Biochemist: Which surface does this nanobody cover on its target, a putative nickel-responsive regulator from Methanosarcinales?

The target sequence is: MTNELARIGITLPNDLLAHFDEAIINNGHASRSDAIRDALRRYIQYHEWMNDVKGERIGIFEIVYNPVKKGLPAIIEKIIFESNEILLSSMRVHITSDYYMRILVLRGDGEHLVKLAEQLTAQKGVIHVKINTVNFCE

The starting nanobody is: QWQLVESGGGLVQAGGSLRLSCTASGFTVGDHAVGWYRQTAGNEREWVAFIADDGTIFYADSVKGRFTISRDNAKNTVYLQMNSLKPEDTAVYYCATTPTNEQSAPSWGQGTPVTVSS

Predicted starting complex, target first:
């Protein structure tokens, strides 16, 4: 299967499109179509990765949150404590009074790591959750 | 070299009470999340109670209303007061912490056995 193109139409909020166009320029994409294809490839790769979660791996989590949100720091720590048995290392970085970063390194099956990432992302006041995985058991 | 030492376990009759202690060395308990897990024969460890570094407390539903976790920073010790004990509470109780400013793995105590007889 090679290189046949499909055409689609989409509608977007004006402010989202304006921000996207700025990102295209700043990241050196040749066109909107080029940037959209790249974004679609990344979305597909991420979701294929999330669906293929069998097997033990190392997960590295970056969690940025607003510590001023009442109760949030303690809820974050409770969620991490619930995963203590798979936690290899962690730290908390106080970036500013409004932004804390929690870094976790865990060893567990991919389903557990995905559920943990989803649970953290769902907390109101969490700004950012990023997860990378390494399959070290080859 | 972080160390956690549990004490206070033993044999108690149903309806009775025990107080477990977890004394830390090598770190300050107030700087980290600390709590209790338990493990019954043939099962995985389950968390029981937890106190965050800011003092916020959480309990598992199975012990809510019966167990109380507390912290004494001057003694570098965390306690678990267990009241209205049931045979189902029979387990080895482990103290554990989650580091917030170190790169080391969580610290676990060696456990203190609790037996609740009917």
């Amino acid at each position: 299967m090679t290189n046949e193109l499909a055409r689609i139409g989409i509608t977007l909020p004006n402010d989202l499109l304006a921000h996207f166009d700025e990102a295209i320029i700043n990241n050196g994409h040749a066109s909107r179509s080029d940037a959209i294809r790249d974004a679609l490839r990344r979305y597909i790769q991420y979701h294929e990765w999330m669906n293929d979660v069998k097997g033990e791996r190392i997960g590295i989590f970056e969690i940025v949150y607003n510590p001023v949100k009442k109760g949030l720091p303690a809820i974050i720590e409770k969620i991490i404590f619930e995963s203590n048995e798979i936690l290899l290392s962690s730290m908390r970085v106080h970036i500013t009074s409004d932004y804390y970063m929690r870094i976790l390194v865990l060893r567990g099956d991919g389903e557990h790591l995905v559920k943990l990432a989803e649970q953290l992302t769902a907390q109101k006041g969490v700004i950012h959750v990023k997860i990378n995985t390494v399959n070290f058991c080859e | 070299q972080w160390q956690l030492v549990e004490s206070g376990g033993g044999l108690v009759q149903a309806g009775g009470s025990l107080r477990l202690s977890c004394t830390a060395s090598g770190f300050t308990v107030g700087d980290h999340a600390v709590g209790w897990y338990r493990q019954t024969a043939g099962n995985e460890r389950e968390w029981v109670a937890f106190i965050a570094d800011d003092g916020t407390i959480f309990y598992a539903d199975s012990v809510k209303g019966r167990f109380t976790i507390s912290r004494d920073n001057a003694k570098n010790t965390v306690y678990l007061q267990m009241n209205s004990l049931k045979p189902e509470d029979t387990a080895v109780y482990y103290c554990a912490t989650t580091p917030t400013n170190e790169q080391s793995a969580p610290s676990w105590g060696q456990g203190t056995p609790v037996t609740v007889s009917s």

Structural biologist: It covers a target helix from Ala74 to Glu85 and the neighbouring strand from Leu88 to Arg92. Numbering runs sequentially along each chain, not by an antibody scheme. Every verdict on binding, like every structure, is computed rather than measured.

Biochemist: What does D54V do in the binder's CDR2?

Structural biologist: Asp54 only grazes target Ala74. The variant ranks far worse, so the starting design remains the parent sequence. Val54 finds no lasting contact, and binder Ala52 and Phe58 lose their packing against target Ala74 and Ile75, respectively. Aspartate may support a loop shape that branched valine disfavors.

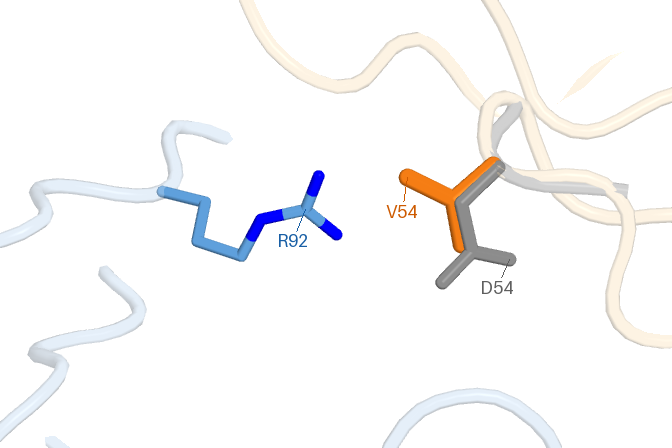
D54V near target Arg92, with the old binder overlaid on the new pose, the old side chain gray, the new one orange and the target blue. Only one of the repeated predictions is pictured each time, with dashes for its possible hydrogen bonds; the description keeps to bonds found in a majority of the models.

Biochemist: And T100E, in CDR3?

Structural biologist: Thr100 rests against target Arg92, and their backbones share a hydrogen bond. Predicted affinity is essentially unchanged, and the substitution is not kept. Glu100 forms a salt bridge with Arg92, but hydrogen bonds to target Asn84, Leu88 and Ser89 disappear elsewhere, so gains and losses may cancel.

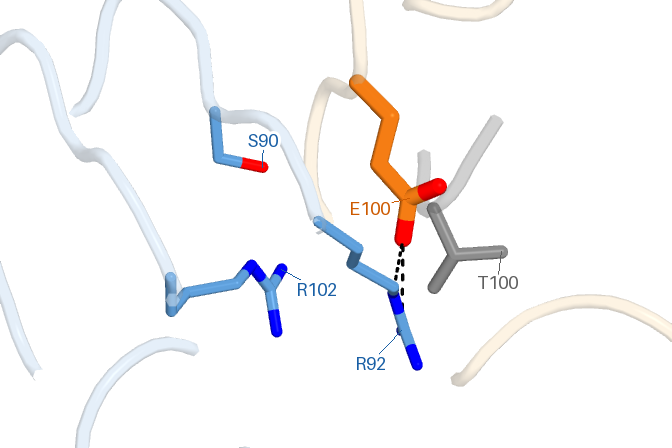
T100E beside target Ser90, Arg92 and Arg102, with the old binder overlaid on the new pose.

Biochemist: What about T100N?

Structural biologist: This replaces the same threonine against target Arg92. It ranks about level with the parent sequence, so Thr100 stays. Asn100 only brushes target Ser90, Arg92 and Arg102, while binder Asn101 gains a hydrogen bond to the Arg92 backbone, which perhaps compensates.

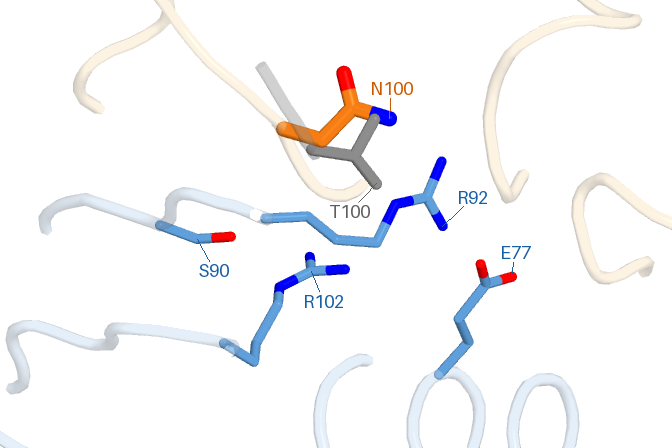
T100N with target Glu77, Ser90, Arg92 and Arg102.

Biochemist: How does D53E fare in CDR2?

Structural biologist: Asp53 makes a salt bridge with target Arg92. The substitution is predicted to boost binding and joins the parent sequence. Glu53 keeps the bridge and adds packing and a backbone hydrogen bond with target Glu77. Its extra reach probably lets the loop settle against the helix, outweighing the nearby like charge and a lost hydrogen bond from binder Gln103 to target Ser89.

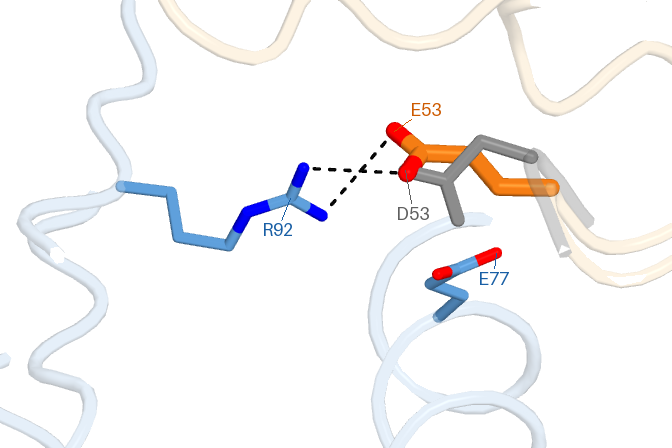
D53E with target Glu77 and Arg92.

Biochemist: What happens with F50T, also in CDR2?

Structural biologist: Phe50 lies against target Glu77, Lys78 and Phe81. Predicted affinity decreases sharply. Thr50 reaches only Phe81, and binder Glu53 loses its hold on target Glu77. Threonine seems too small to cover this stretch of helix.

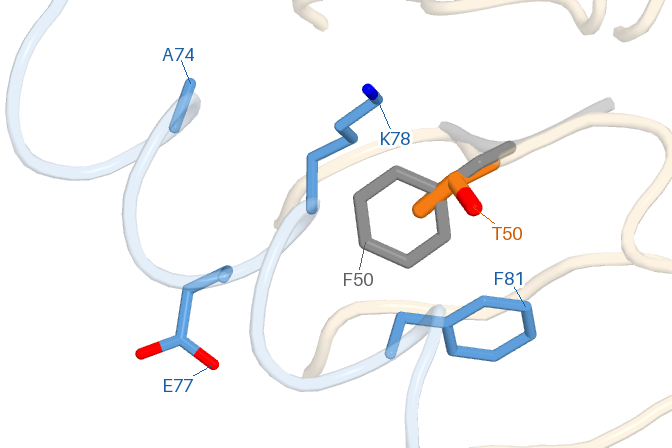
F50T with target Ala74, Glu77, Lys78 and Phe81.

Biochemist: And a longer, charged side chain, F50K?

Structural biologist: It replaces the same ring on target Glu77, Lys78 and Phe81. By the model, this variant is far less likely to bind. No reliable pose emerges, so I can only infer that a flexible, charged chain is a poor substitute for a flat, nonpolar surface.

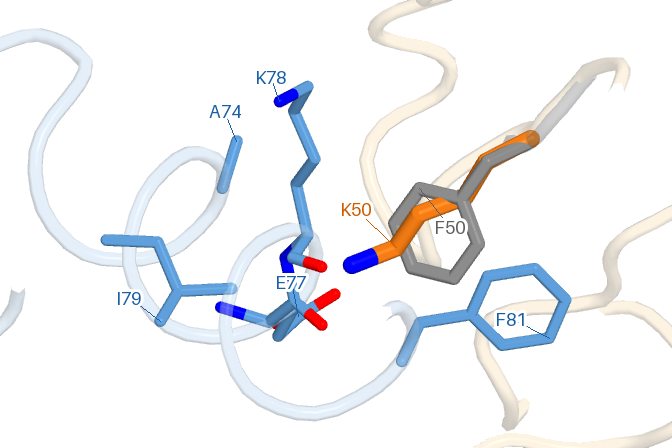
F50K overlaid on the earlier design's pose, with target Ala74, Glu77, Lys78, Ile79 and Phe81.

Biochemist: What about another aromatic, F50W?

Structural biologist: Here a larger ring replaces the one lying on the target helix. It ranks far worse, and Phe50 stays. The model cannot place the binder with confidence. Aromatic character alone is apparently insufficient, and the site may need phenylalanine's size and shape.

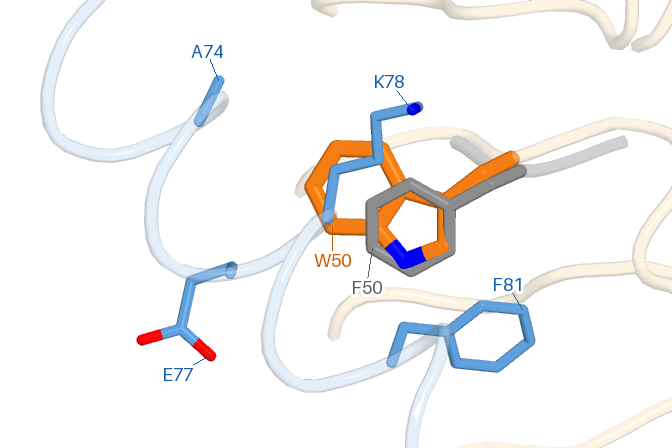
F50W with target Ala74, Glu77, Lys78 and Phe81.

Biochemist: What does F58Q do, further along CDR2?

Structural biologist: Phe58 covers target Ala74, Ile75 and Lys78. The substitution is expected to reduce affinity greatly. There is no dependable pose to inspect, but a polar amide probably suits this patch poorly, since alanine, isoleucine and the stem of lysine all offer hydrocarbon surfaces.

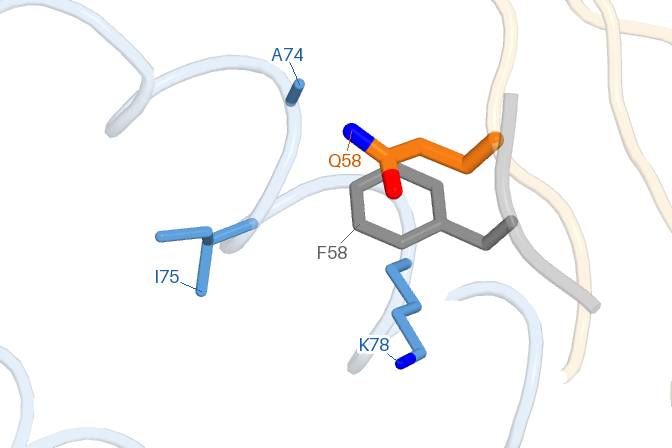
F58Q with target Ala74, Ile75 and Lys78.

Biochemist: And A105R, in CDR3?

Structural biologist: Ala105 pairs with target Leu88 through a hydrogen bond between backbones. Predicted affinity hardly moves, and alanine is retained. Arg105 preserves that bond and also leans on Leu88. A main-chain contact can survive a change of side chain, which may explain the tolerance.

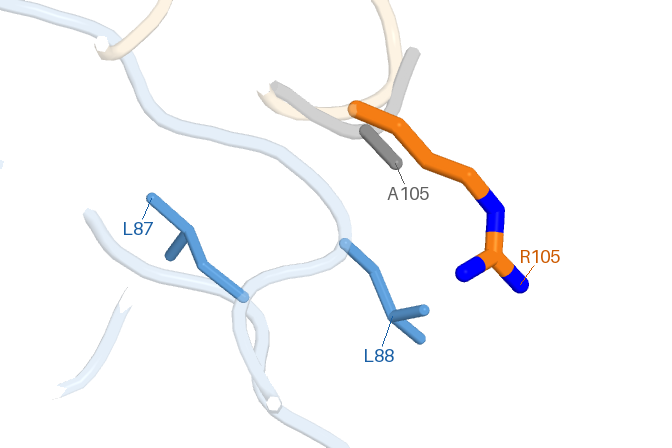
A105R with target Leu87 and Leu88.

Biochemist: Back in CDR2, how does F58V compare?

Structural biologist: It removes the ring that covers target Ala74, Ile75 and Lys78. The variant ranks far worse, leaving Phe58 in place. As with glutamine, the pose is uncertain. Valine is nonpolar but short, which suggests that the patch needs breadth and reach as well as hydrophobicity.

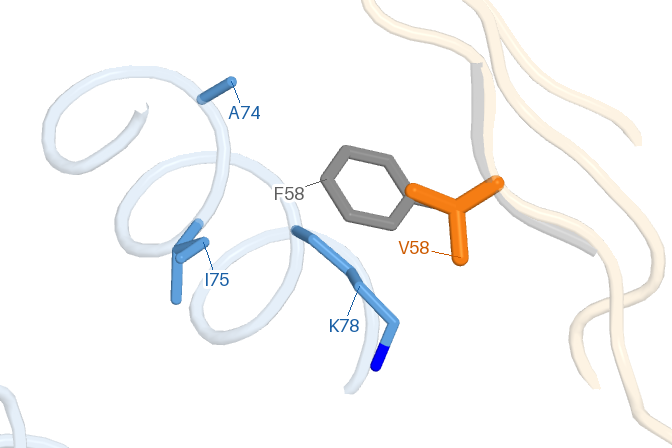
F58V overlaid on the earlier design's pose, with target Ala74, Ile75 and Lys78.

Biochemist: What about Q103N, in CDR3?

Structural biologist: Gln103 has only a glancing contact with target Ser89. The ranking is about the same, so the parent sequence stands. Asn103 makes a hydrogen bond to Ser89, but such a bond may gain little when it merely replaces bonds to water.

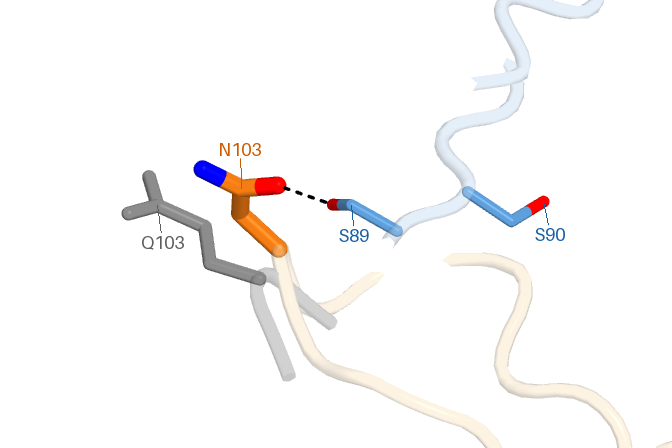
Q103N with target Ser89 and Ser90.

Biochemist: And P106Y, near the end of that loop?

Structural biologist: Pro106 nestles against target Asn84 and Leu87. Tyrosine is predicted to diminish binding severely. Tyr106 keeps both contacts and hydrogen-bonds to the backbone of target Ile80. However, binder Tyr37 and Glu53 lose hydrogen bonds to target Glu82 and Glu77, respectively, and binder Arg45 stops packing against target Glu85. Such scattered changes suggest that the whole binder shifts.

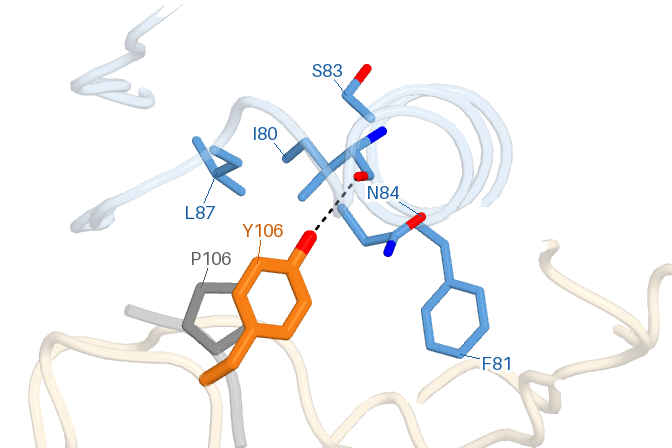
P106Y with target Ile80, Phe81, Ser83, Asn84 and Leu87.

Biochemist: How about a flexible side chain there, P106M?

Structural biologist: Again the proline against target Asn84 and Leu87 is replaced. Predicted affinity decreases steeply, so Pro106 stays. Met106 touches target Phe81 and Asn84, while binder Tyr37, Arg45 and Glu53 suffer the same losses as with tyrosine. Proline's compact, rigid ring probably helps seat the loop.

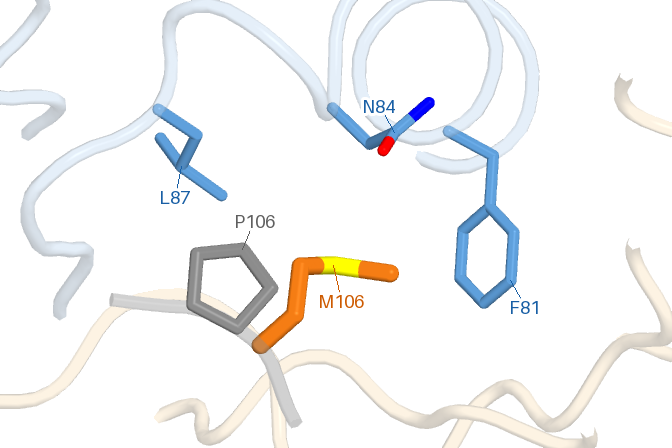
P106M with target Phe81, Asn84 and Leu87.

Biochemist: What does A96W do at the base of CDR3?

Structural biologist: Ala96 sits against target Phe81. By the model, the variant is much less likely to bind, and it is dropped. Trp96 spreads across target Phe81, Asn84 and Leu87, but those same contacts of binder Tyr37, Arg45 and Glu53 vanish. Bulk here seems to gain local contact at the expense of the overall fit.

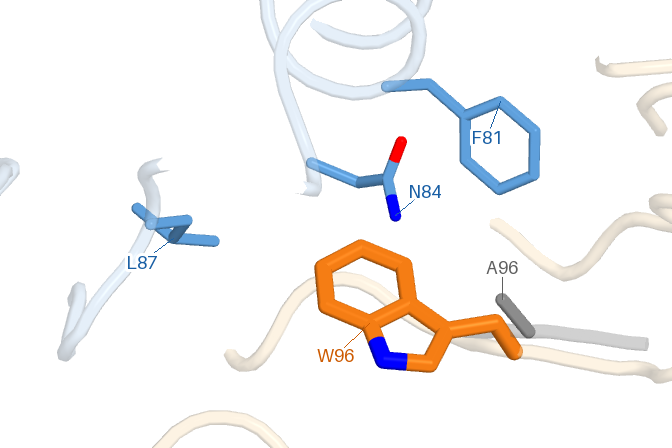
A96W with target Phe81, Asn84 and Leu87.

Biochemist: And E53W, in CDR2?

Structural biologist: Glu53 has the salt bridge to target Arg92, plus packing and a backbone hydrogen bond with target Glu77. The variant ranks far worse. Trp53 lies against both residues but makes neither polar interaction. Removing the like charge beside Glu77 apparently cannot repay that loss.

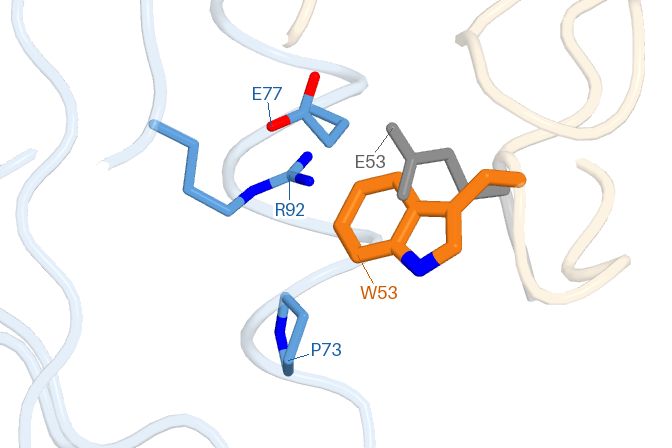
E53W with target Pro73, Glu77 and Arg92.

Biochemist: What happens with T97L, in CDR3?

Structural biologist: Thr97 hydrogen-bonds through its backbone to target Asn84. Leucine is expected to reduce affinity and is not adopted. The bond survives, but binder Pro106 loses its packing with target Asn84 and Leu87, as does binder Trp108 with Asn84. The effect looks indirect, perhaps through the shape of the loop.

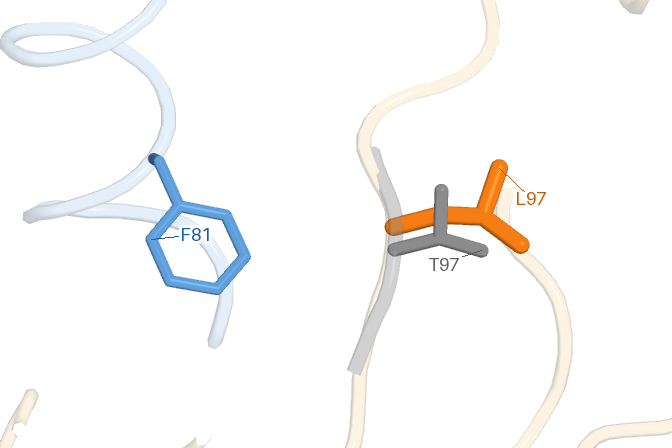
T97L with target Phe81.

Biochemist: How does E53Y fare?

Structural biologist: It replaces the CDR2 glutamate that engages target Glu77 and Arg92. Predicted affinity decreases, so Glu53 remains. Like tryptophan, Tyr53 rests against both without a salt bridge, which supports the inference that this position prefers an acid.

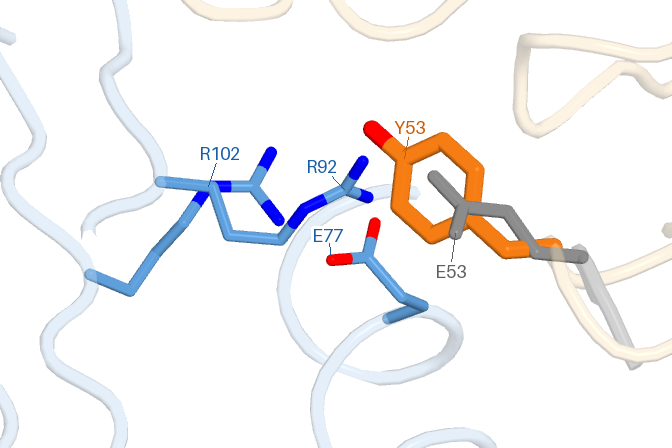
E53Y with target Glu77, Arg92 and Arg102.

Biochemist: And T98L, in CDR3?

Structural biologist: Thr98 makes a hydrogen bond to target Asn84. The substitution is expected to enhance affinity and enters the parent sequence. Leu98 trades that bond for packing against target Glu77, Ile80 and Phe81. Binder Tyr37 gains a hydrogen bond to the Asn84 backbone, and binder Pro99 settles against target Leu87 and Ser90. Burying more nonpolar helix surface probably outweighs the loss of backbone hydrogen bonds with target Leu88 and Ser90.

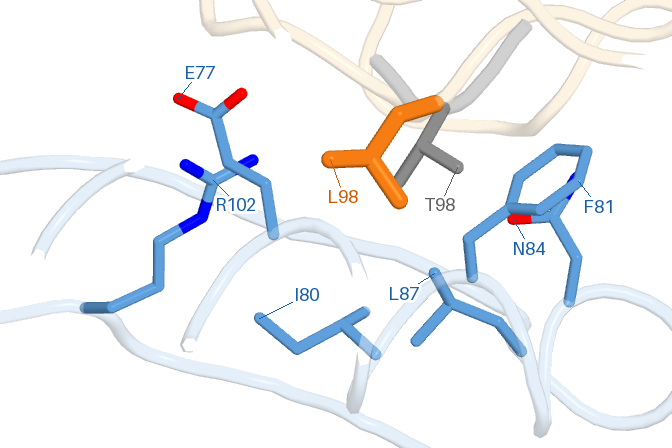
T98L with target Glu77, Ile80, Phe81, Asn84, Leu87 and Arg102.

Biochemist: Which variant ranks best overall?

Structural biologist: D53E/T98L, which ranks far better than the start and has a confidently predicted interface.

Its sequence is: QWQLVESGGGLVQAGGSLRLSCTASGFTVGDHAVGWYRQTAGNEREWVAFIAEDGTIFYADSVKGRFTISRDNAKNTVYLQMNSLKPEDTAVYYCATLPTNEQSAPSWGQGTPVTVSS

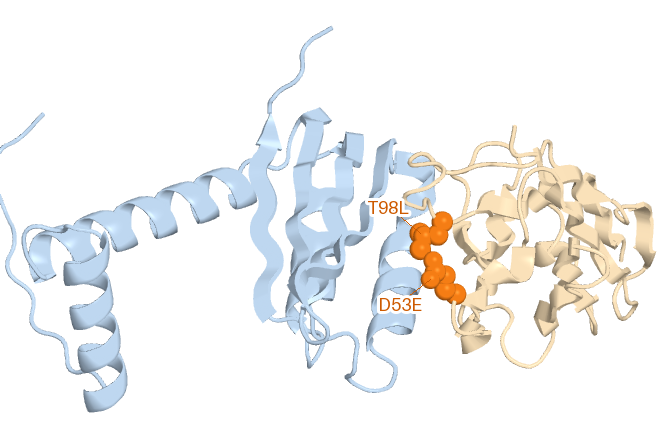
The whole final complex, with the target pale blue, the binder pale orange and the D53E/T98L side chains as orange spheres.

Biochemist: So what does this target want from a binder?

Structural biologist: The predictions favor a closely fitted, largely nonpolar cover for its helix. Binder Phe50, Ala96 and Leu98 surround target Phe81 together with framework Tyr37 and Trp47, while binder Phe58 covers target Ala74, Ile75 and Lys78. Framework Arg45 pairs with target Glu85, although no variant tests the framework.

On the binder, they favor phenylalanine at 50 and 58, leucine at 98, a small residue at 96, proline at 106, and glutamate at 53 to pair with target Arg92. Asp54 and Thr97 are worth keeping, probably for loop shape, whereas the substitutions at 100, 103 and 105 make little predicted difference.

They disfavor replacing either phenylalanine, putting an aromatic at 53, or adding bulk at 96 or 106. An extra contact seems to improve predicted binding only when the binder stays well seated on the helix.